# Antibody Fv mutations against a Coprococcus DUF551 domain-containing protein

Target sequence: MSNGWIPTTERLPDQREFIESYVQSAYAAEFLVTIEGADKATTLYYSQTGVWFDEQREPYKVVAWMPLPERYKG

Starting Fv, with heavy (H:) and light (L:) chains each numbered sequentially: VH: EVQLVESGGGLVQPGRSLRLSCTASGFDLSDSMMDWVRQAPGKGLEWVAEIASSDQSVHTEYAESVKGRFTISRDDSKSIVYLQMNSLRTEDTALYYCTRIGTTTRNPDDKDKASVWGKGTTVTVSS VL: DIQMTQSPSSVSASVGDRVTITCRASQSVRNGLNWYQQKPGKAPKLLIYKASSLYSGVPSRFSGSGSGTDFTLTISSLQPEDFASYFCQQHFGYPLTFGGGTKVEME

Predicted starting complex, target first:
Amino acid sequence: MSNGWIPTTERLPDQREFIESYVQSAYAAEFLVTIEGADKATTLYYSQTGVWFDEQREPYKVVAWMPLPERYKG
Amino acid sequence: EVQLVESGGGLVQPGRSLRLSCTASGFDLSDSMMDWVRQAPGKGLEWVAEIASSDQSVHTEYAESVKGRFTISRDDSKSIVYLQMNSLRTEDTALYYCTRIGTTTRNPDDKDKASVWGKGTTVTVSS
Amino acid sequence: DIQMTQSPSSVSASVGDRVTITCRASQSVRNGLNWYQQKPGKAPKLLIYKASSLYSGVPSRFSGSGSGTDFTLTISSLQPEDFASYFCQQHFGYPLTFGGGTKVEME
Repeated sequence: MSNGWIPTTERLPDQREFIESYVQSAYAAEFLVTIEGADKATTLYYSQTGVWFDEQREPYKVVAWMPLPERYKG
Repeated sequence: EVQLVESGGGLVQPGRSLRLSCTASGFDLSDSMMDWVRQAPGKGLEWVAEIASSDQSVHTEYAESVKGRFTISRDDSKSIVYLQMNSLRTEDTALYYCTRIGTTTRNPDDKDKASVWGKGTTVTVSS
Repeated sequence: DIQMTQSPSSVSASVGDRVTITCRASQSVRNGLNWYQQKPGKAPKLLIYKASSLYSGVPSRFSGSGSGTDFTLTISSLQPEDFASYFCQQHFGYPLTFGGGTKVEME
């Protein structure tokens, strides 16, 4: 079971998902990701044209993604 | 050794064009986001443009002051990043650096990647 | 745009002094902040990345702190080779922006 994970080989974020996850100051969406070869999930930015990158401007190869959960409310 | 070498600067009149080149060695350009940063004489640093690519697309971003006039591009087979500068203005006069800002942050086996800047190439726009 | 306000614009200091330089971002840049040293006629050199991580080969007298909007570069005991200009740079968001710089000079 994927636990809500979407493999990048299956599909990438669409325009609606991009807009819903958009971080204005980064000019990019933000998703929970699995980086190829990494032991732990993390977050990355996803550019409008399909590049996964971090705050250090390092691009990554991502094997799976999902929307970030809503913040804790309570 | 990781190295960036810029070329193509010169003296040009306003309204003219120049193409800068940045030749990379010692690393795989296709794995990097690459930037142009400029510095006017006696002034601070100003980011100009950034380029990255993935399997699916090429990502570019520009400073507002150059948007529509400058185009960043890359030829990974030649390990070169370009900056095409059209409709040059006197305020574009600067030393232009090519740089890789990226360092290792999330890769599990990573050591620090080299921060690398070229020595710059001078662009002077004057009547 | 995320503005980086760097202060002071210059500082006169002696060898052995503790020097503190600050940057304030107009909105959060998380830890997406670098500090650079630049000497006349030379390209910038990275000192600190991720706000507080010391770049390889940089002396331990350099340290960075802060996150979000308020950042500090500290030189714990100034050495003769540390007289230079220093810049902060955020890379969290486009456009990437630099602080105005701080010139550290001998006095």

Every structure and binding outcome here comes from computational prediction, and none is measured.

## The heavy and light loops facing target R57 to Y60

Candidate 1 is L:L96F, in CDR-L3, and its predicted binding outlook is negative against the starting design. The leucine only grazes target R57 (target residues carry no prefix). With phenylalanine, the Fv cannot be placed reliably on the target, so there are no new contacts to read. The larger, stiffer ring may fit poorly beside the arginine.

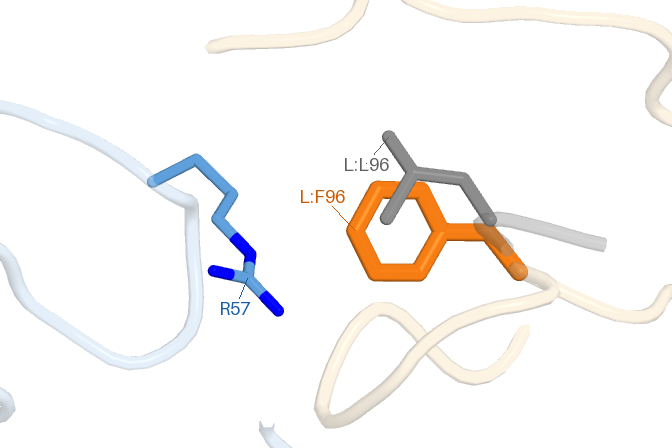
L:L96F beside target R57, with the old side chain in gray, the new one in orange and the target in blue. Here and below, any dashes link polar atoms that lie close in one sampled model; only those that persist from model to model count as bonds in the text.

Looking at candidate 2, H:N107D in CDR-H3, the computed binding verdict is unfavorable. The asparagine rests against target Y60, while the aspartate version has no dependable pose. The two side chains are nearly the same shape, so the added negative charge is the likely problem, perhaps because target D54 and E55 lie nearby.

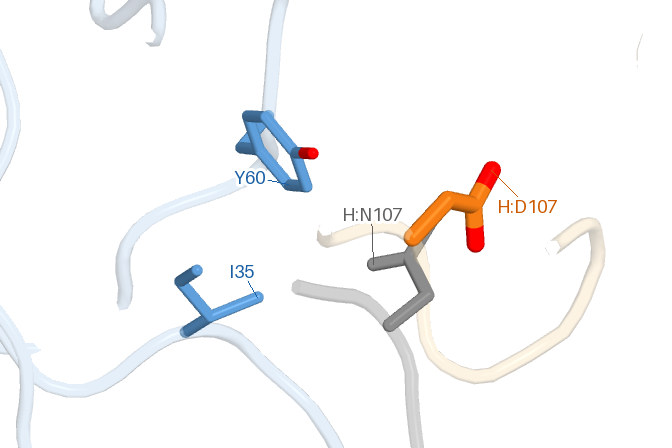
H:N107D with target I35 and Y60.

With candidate 3, H:M33Q plus H:T103S, the predicted affinity for the target falls. In the starting design, the CDR-H1 methionine lies against target R57 and P59, and the CDR-H3 threonine brushes Q56. The double mutant yields no trustworthy complex, and the loss cannot be assigned to either mutation. The starting design remains the running best.

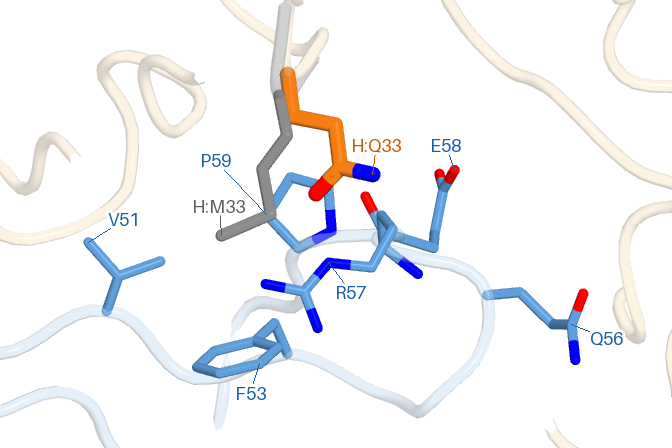
H:M33Q laid onto the earlier design's pose, near target Q56, R57, E58 and P59.

Candidate 4 is H:A52I, in CDR-H2, and its predicted binding outlook is strongly positive. The alanine makes no lasting contact, whereas the isoleucine reaches target F53, R57 and P59. An aromatic ring, a proline and the aliphatic stem of an arginine offer a largely nonpolar surface, and the branched side chain plausibly fills space that alanine leaves empty.

The pose also shifts, bringing new packing of H:E50 against target R57, H:H59 against F53 and framework H:E61 against Y27. Some of the gain may come from this reseating. H:A52I is carried forward in the running best.

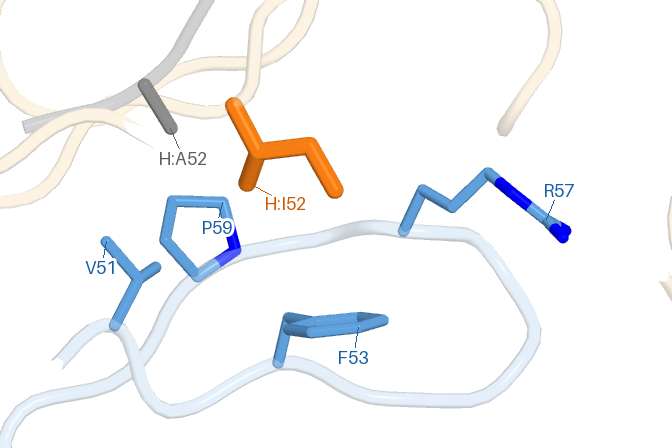
H:A52I among target V51, F53, R57 and P59.

## CDR-L3 and the neighboring heavy loops

Looking at candidate 5, L:Y94F, the modelled binding verdict is strongly unfavorable. This CDR-L3 tyrosine sits against target A26, Y27 and R57, and its backbone hydrogen-bonds to the backbone of S25. With phenylalanine, no reliable pose emerges. Only the hydroxyl is removed, so these contacts do not readily explain the loss. The tyrosine does hydrogen-bond to R57 in the starting pose, which hints at a polar role.

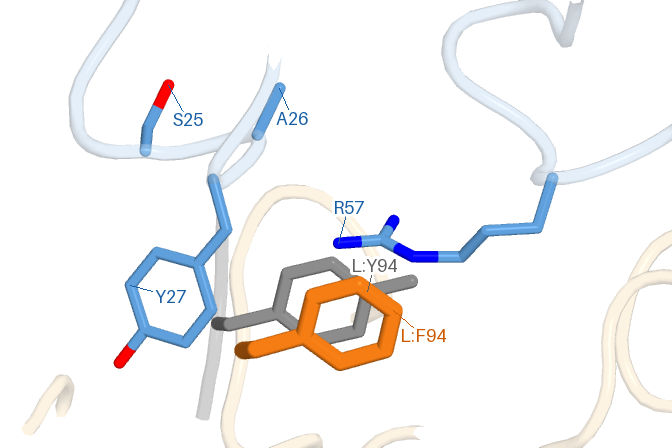
L:Y94F with target S25, A26, Y27 and R57.

With candidate 6, H:S54N plus L:L96F, the expected affinity falls sharply. The CDR-H2 serine skims target V51, P59 and Y60, and the leucine skims R57. Both are replaced by larger residues, and the placement of the Fv becomes uncertain. L:L96F is a suspect given candidate 1, but the asparagine's effect is not isolated.

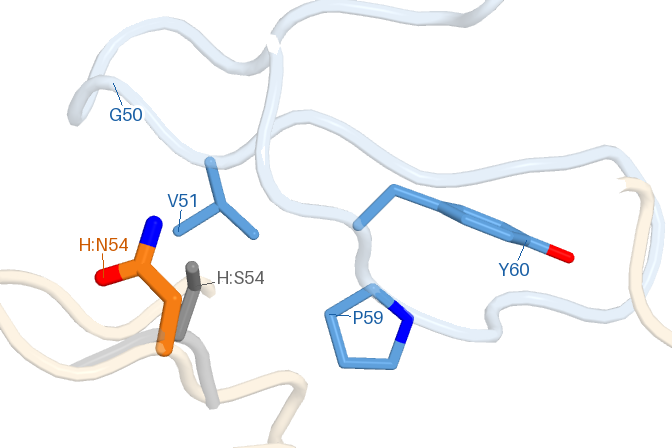
H:S54N near target G50, V51, P59 and Y60.

Candidate 7 combines H:M33Q with H:S57A, and its predicted binding outlook is neutral. Glutamine leans on target R57 as methionine does, perhaps because the two are similar in length. In CDR-H2, the serine's faint contacts with target T49, G50 and V51 give way to alanine sitting against G50. The pair appears tolerated in this pose, but it is not kept.

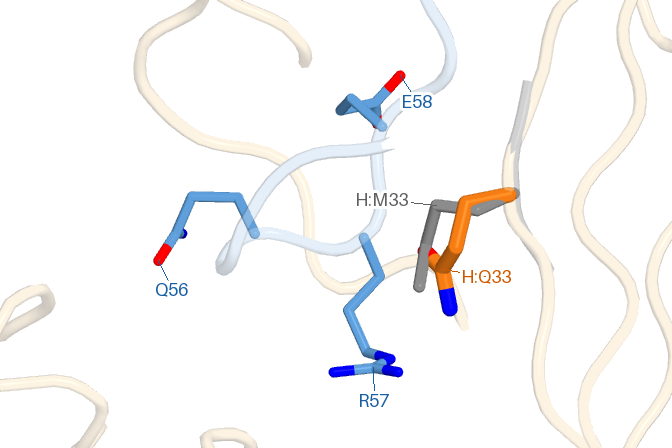
H:M33Q beside target Q56, R57 and E58.

Looking at candidate 8, H:T105G plus L:L96F, the computed binding verdict is strongly unfavorable. In CDR-H3, the threonine grazes target Y60, and the glycine grazes D54 and Y60. The phenylalanine presses on R57, which the leucine hardly reaches, but L:H91 loses its hydrogen bond to the target E55 backbone and its own backbone bond to R57.

The ring may gain packing at the expense of nearby polar contacts, although glycine could also loosen CDR-H3. L:L96F has now fared poorly alone and with two different partners.

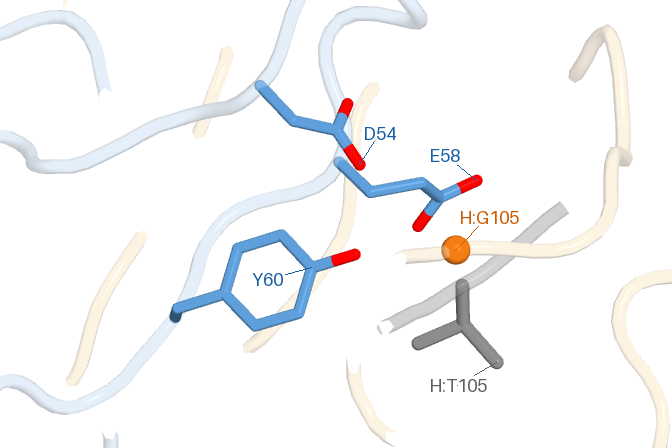
H:T105G near target D54, E58 and Y60.

## Around target V51, F53 and P59

With candidate 9, H:I52A plus H:K111E, the predicted affinity falls steeply. Returning to alanine removes the side chain that meets target F53, R57 and P59, and no convincing complex remains. The CDR-H3 lysine has no persistent target contact to lose. Candidate 4 suggests that losing the isoleucine is explanation enough, though the charge reversal may contribute.

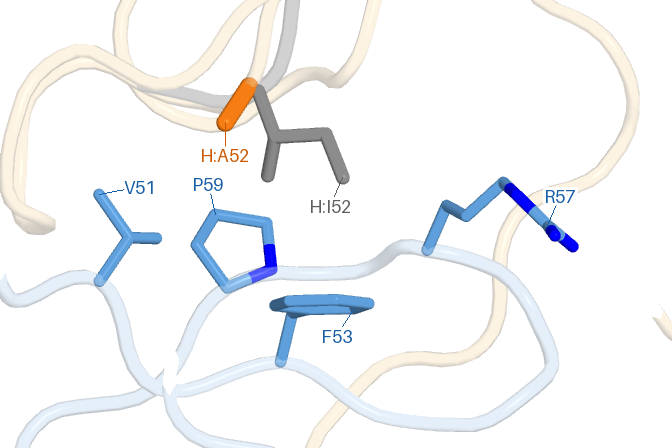
H:I52A laid onto the earlier design's pose, with target V51, F53, R57 and P59.

Candidate 10 is H:D31K, in CDR-H1, and its modelled binding outlook is neutral. The aspartate lightly touches target E58 and P59, and the lysine only P59, forming no salt bridge with E58. Elsewhere, H:S57 gains a hydrogen bond to the target T49 backbone and H:P108 meets G37, without a net benefit. Tolerance of a charge reversal suggests a peripheral position. The running best keeps H:D31.

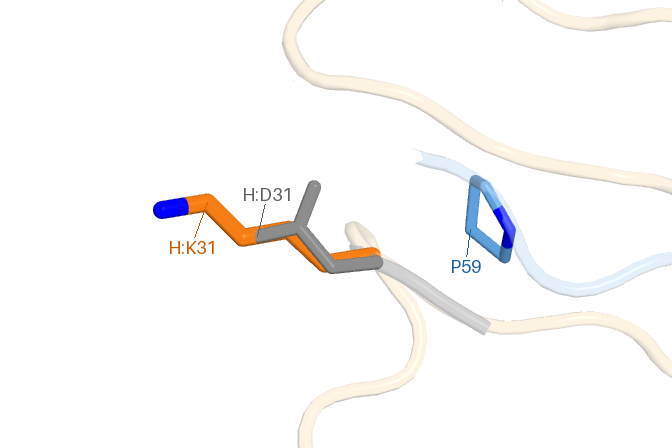
H:D31K beside target P59.

Looking at candidate 11, H:H59Y in CDR-H2, the predicted binding verdict is strongly unfavorable. The histidine nestles against the target strand residues S47, V51 and F53, whereas the tyrosine version cannot be positioned with confidence. A likely reading is that this site accommodates a compact ring and lacks room for a longer one.

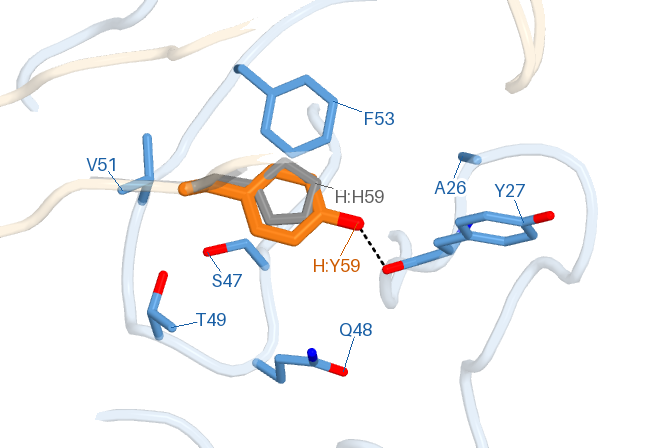
H:H59Y among target Y27, S47, T49, V51 and F53.

## The target loop from E55 to Y60

With candidate 12, H:S32W plus L:H91N, the computed affinity falls sharply. The CDR-H1 serine only just reaches target P59. The CDR-L3 histidine is much more engaged: it hydrogen-bonds to the target E55 backbone and to Q56, lies against Q56, and bonds to R57 through its own backbone. The mutant has no reliable pose. Asparagine may be too short to maintain that network, or tryptophan too bulky near P59, and this pair cannot separate the two.

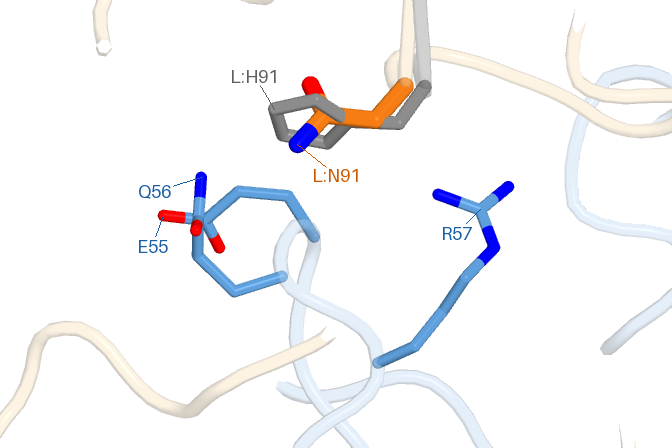
L:H91N laid onto the earlier design's pose, with target E55, Q56 and R57.

Candidate 13 pairs H:I101L with H:T103S in CDR-H3, and its predicted binding outlook is positive. The isoleucine has no stable contact, but the leucine's backbone hydrogen-bonds to target R57. The threonine's glancing contact with Q56 is replaced by a serine hydrogen bond to E58. In addition, H:D35 gains a salt bridge to R57 and H:M33 settles against E58, while L:H91 loses its backbone bond to R57.

Both mutations remove a branch next to the backbone, which may let the loop fit more closely around these charged target residues. Neither is tested alone, and both join H:A52I in the running best.

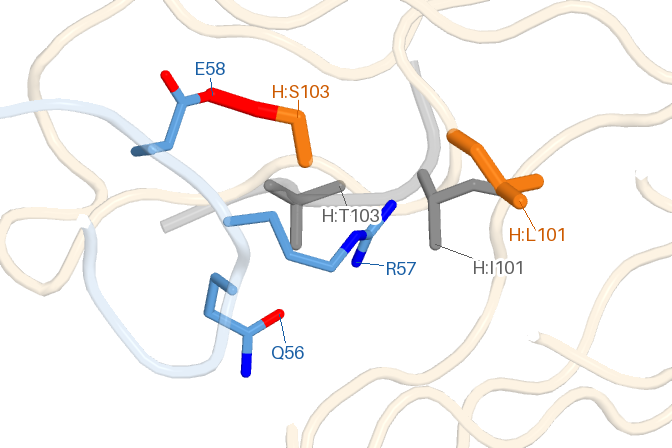
H:I101L and H:T103S with target Q56, R57 and E58.

Looking at candidate 14, H:T105R plus H:N107G, the modelled binding verdict is strongly unfavorable. Neither CDR-H3 residue holds a consistent target contact in the running best, and the mutant gives no dependable complex, so contacts do not explain the result. A long, charged arginine together with a flexible glycine might alter the loop's shape.

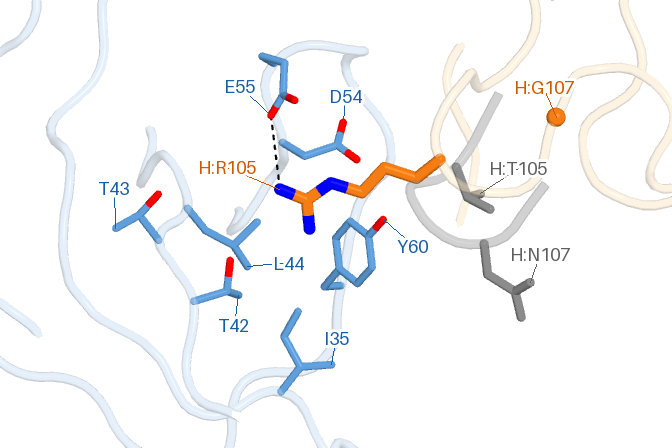
H:T105R and H:N107G near target I35, T42, D54, E55 and Y60.

## The heavy loops along target T49 to Y60

With candidate 15, H:S57A plus H:N107G, the predicted affinity rises. The serine's hydrogen bond to the target T49 backbone is exchanged for alanine packing against G50, whose lack of a side chain lets a methyl group approach closely. The new glycine brushes target Y60, where the asparagine has no lasting contact, and H:R106 stops leaning on D54.

The gain belongs to the pair, since neither mutation is isolated, and both enter the running best. Glycine's acceptability here makes H:T105R the likelier problem in candidate 14.

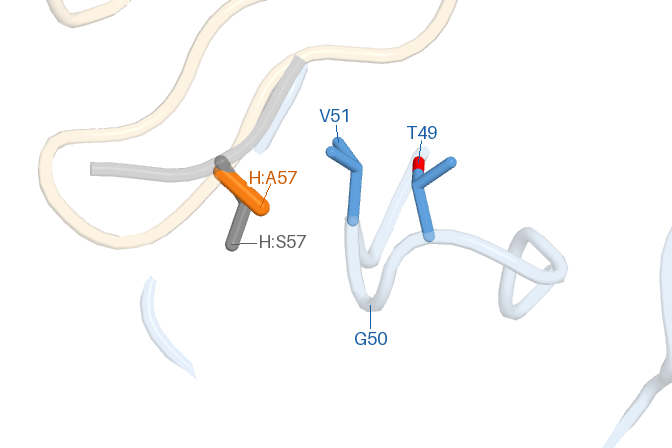
H:S57A beside target T49, G50 and V51.

Candidate 16 combines H:S32Q with H:S54D, and its computed binding outlook is strongly negative. H:S32 skims target P59 and H:S54 skims V51, and replacing them leaves the pose unresolved. Together with candidates 6 and 12, this suggests limited room at these serines, although every replacement comes with a second mutation.

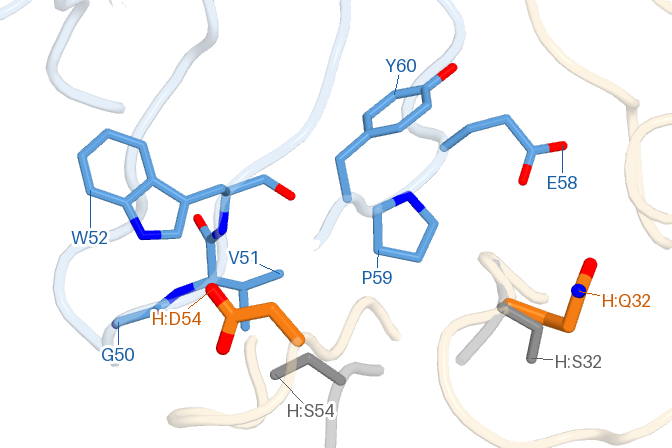
H:S32Q and H:S54D laid onto the earlier design's pose, near target G50, V51, P59 and Y60.

Looking at candidate 17, the double reversion H:I52A plus H:L101I, the predicted binding verdict is strongly unfavorable. In the running best, H:I52 contacts target V51, F53, R57 and P59, and the H:L101 backbone bonds to R57. The revertant has no credible pose. This agrees with the value of H:I52 in candidate 4, but leaves the leucine's separate contribution open.

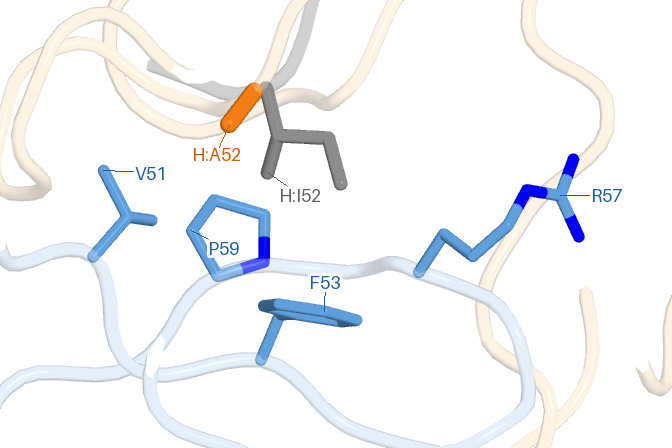
H:I52A superimposed on the earlier design's pose, among target V51, F53, R57 and P59.

## The whole interface

The best design overall is candidate 15, carrying H:A52I, H:S57A, H:I101L, H:T103S and H:N107G with an unchanged light chain. Its interface is modelled with confidence, and its predicted binding is far better than that of the starting Fv.

Its sequence: VH: EVQLVESGGGLVQPGRSLRLSCTASGFDLSDSMMDWVRQAPGKGLEWVAEIISSDQAVHTEYAESVKGRFTISRDDSKSIVYLQMNSLRTEDTALYYCTRLGSTTRGPDDKDKASVWGKGTTVTVSS VL: DIQMTQSPSSVSASVGDRVTITCRASQSVRNGLNWYQQKPGKAPKLLIYKASSLYSGVPSRFSGSGSGTDFTLTISSLQPEDFASYFCQQHFGYPLTFGGGTKVEME

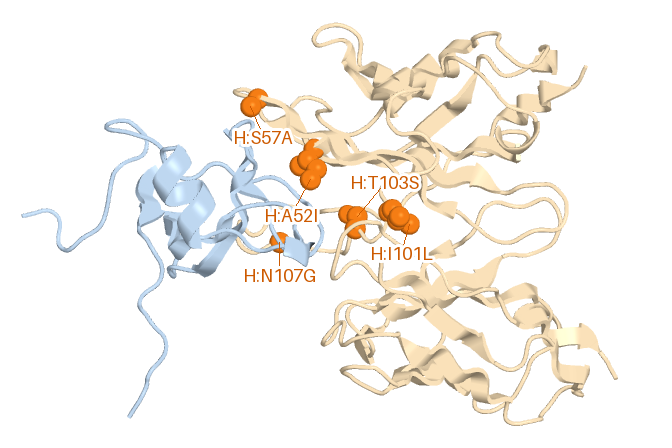
The final complex, with the target in pale blue, the binder in pale orange and the side chains that differ from the start as orange spheres.

The predictions favor a binder that surrounds target R57 with both charge and packing. Acidic H:D35 and H:E50 form salt bridges to it, the H:L101 backbone adds a hydrogen bond, and H:M33, H:I52, L:Y94 and L:L96 lie against it. The adjacent target E58 takes complementary partners, with a salt bridge from H:R100 and a hydrogen bond from H:S103.

The clearest single preference is for a branched hydrophobic residue, H:I52, over target V51, F53 and P59. H:L101 with H:S103, and the small H:A57 with H:G107, are favored as pairs. The models also favor keeping the compact H:H59 on the target strands and the tyrosine L:Y94 against S25 to Y27. With less direct evidence, they support keeping L:H91 as a polar partner for the target E55 backbone.

The predictions argue against alanine in place of H:I52, larger rings at L:L96 or H:H59, removal of the L:Y94 hydroxyl and, in the starting pose, H:N107D. Enlarging H:S32 or H:S54 and replacing H:T105 also look risky, though only on the evidence of paired mutations.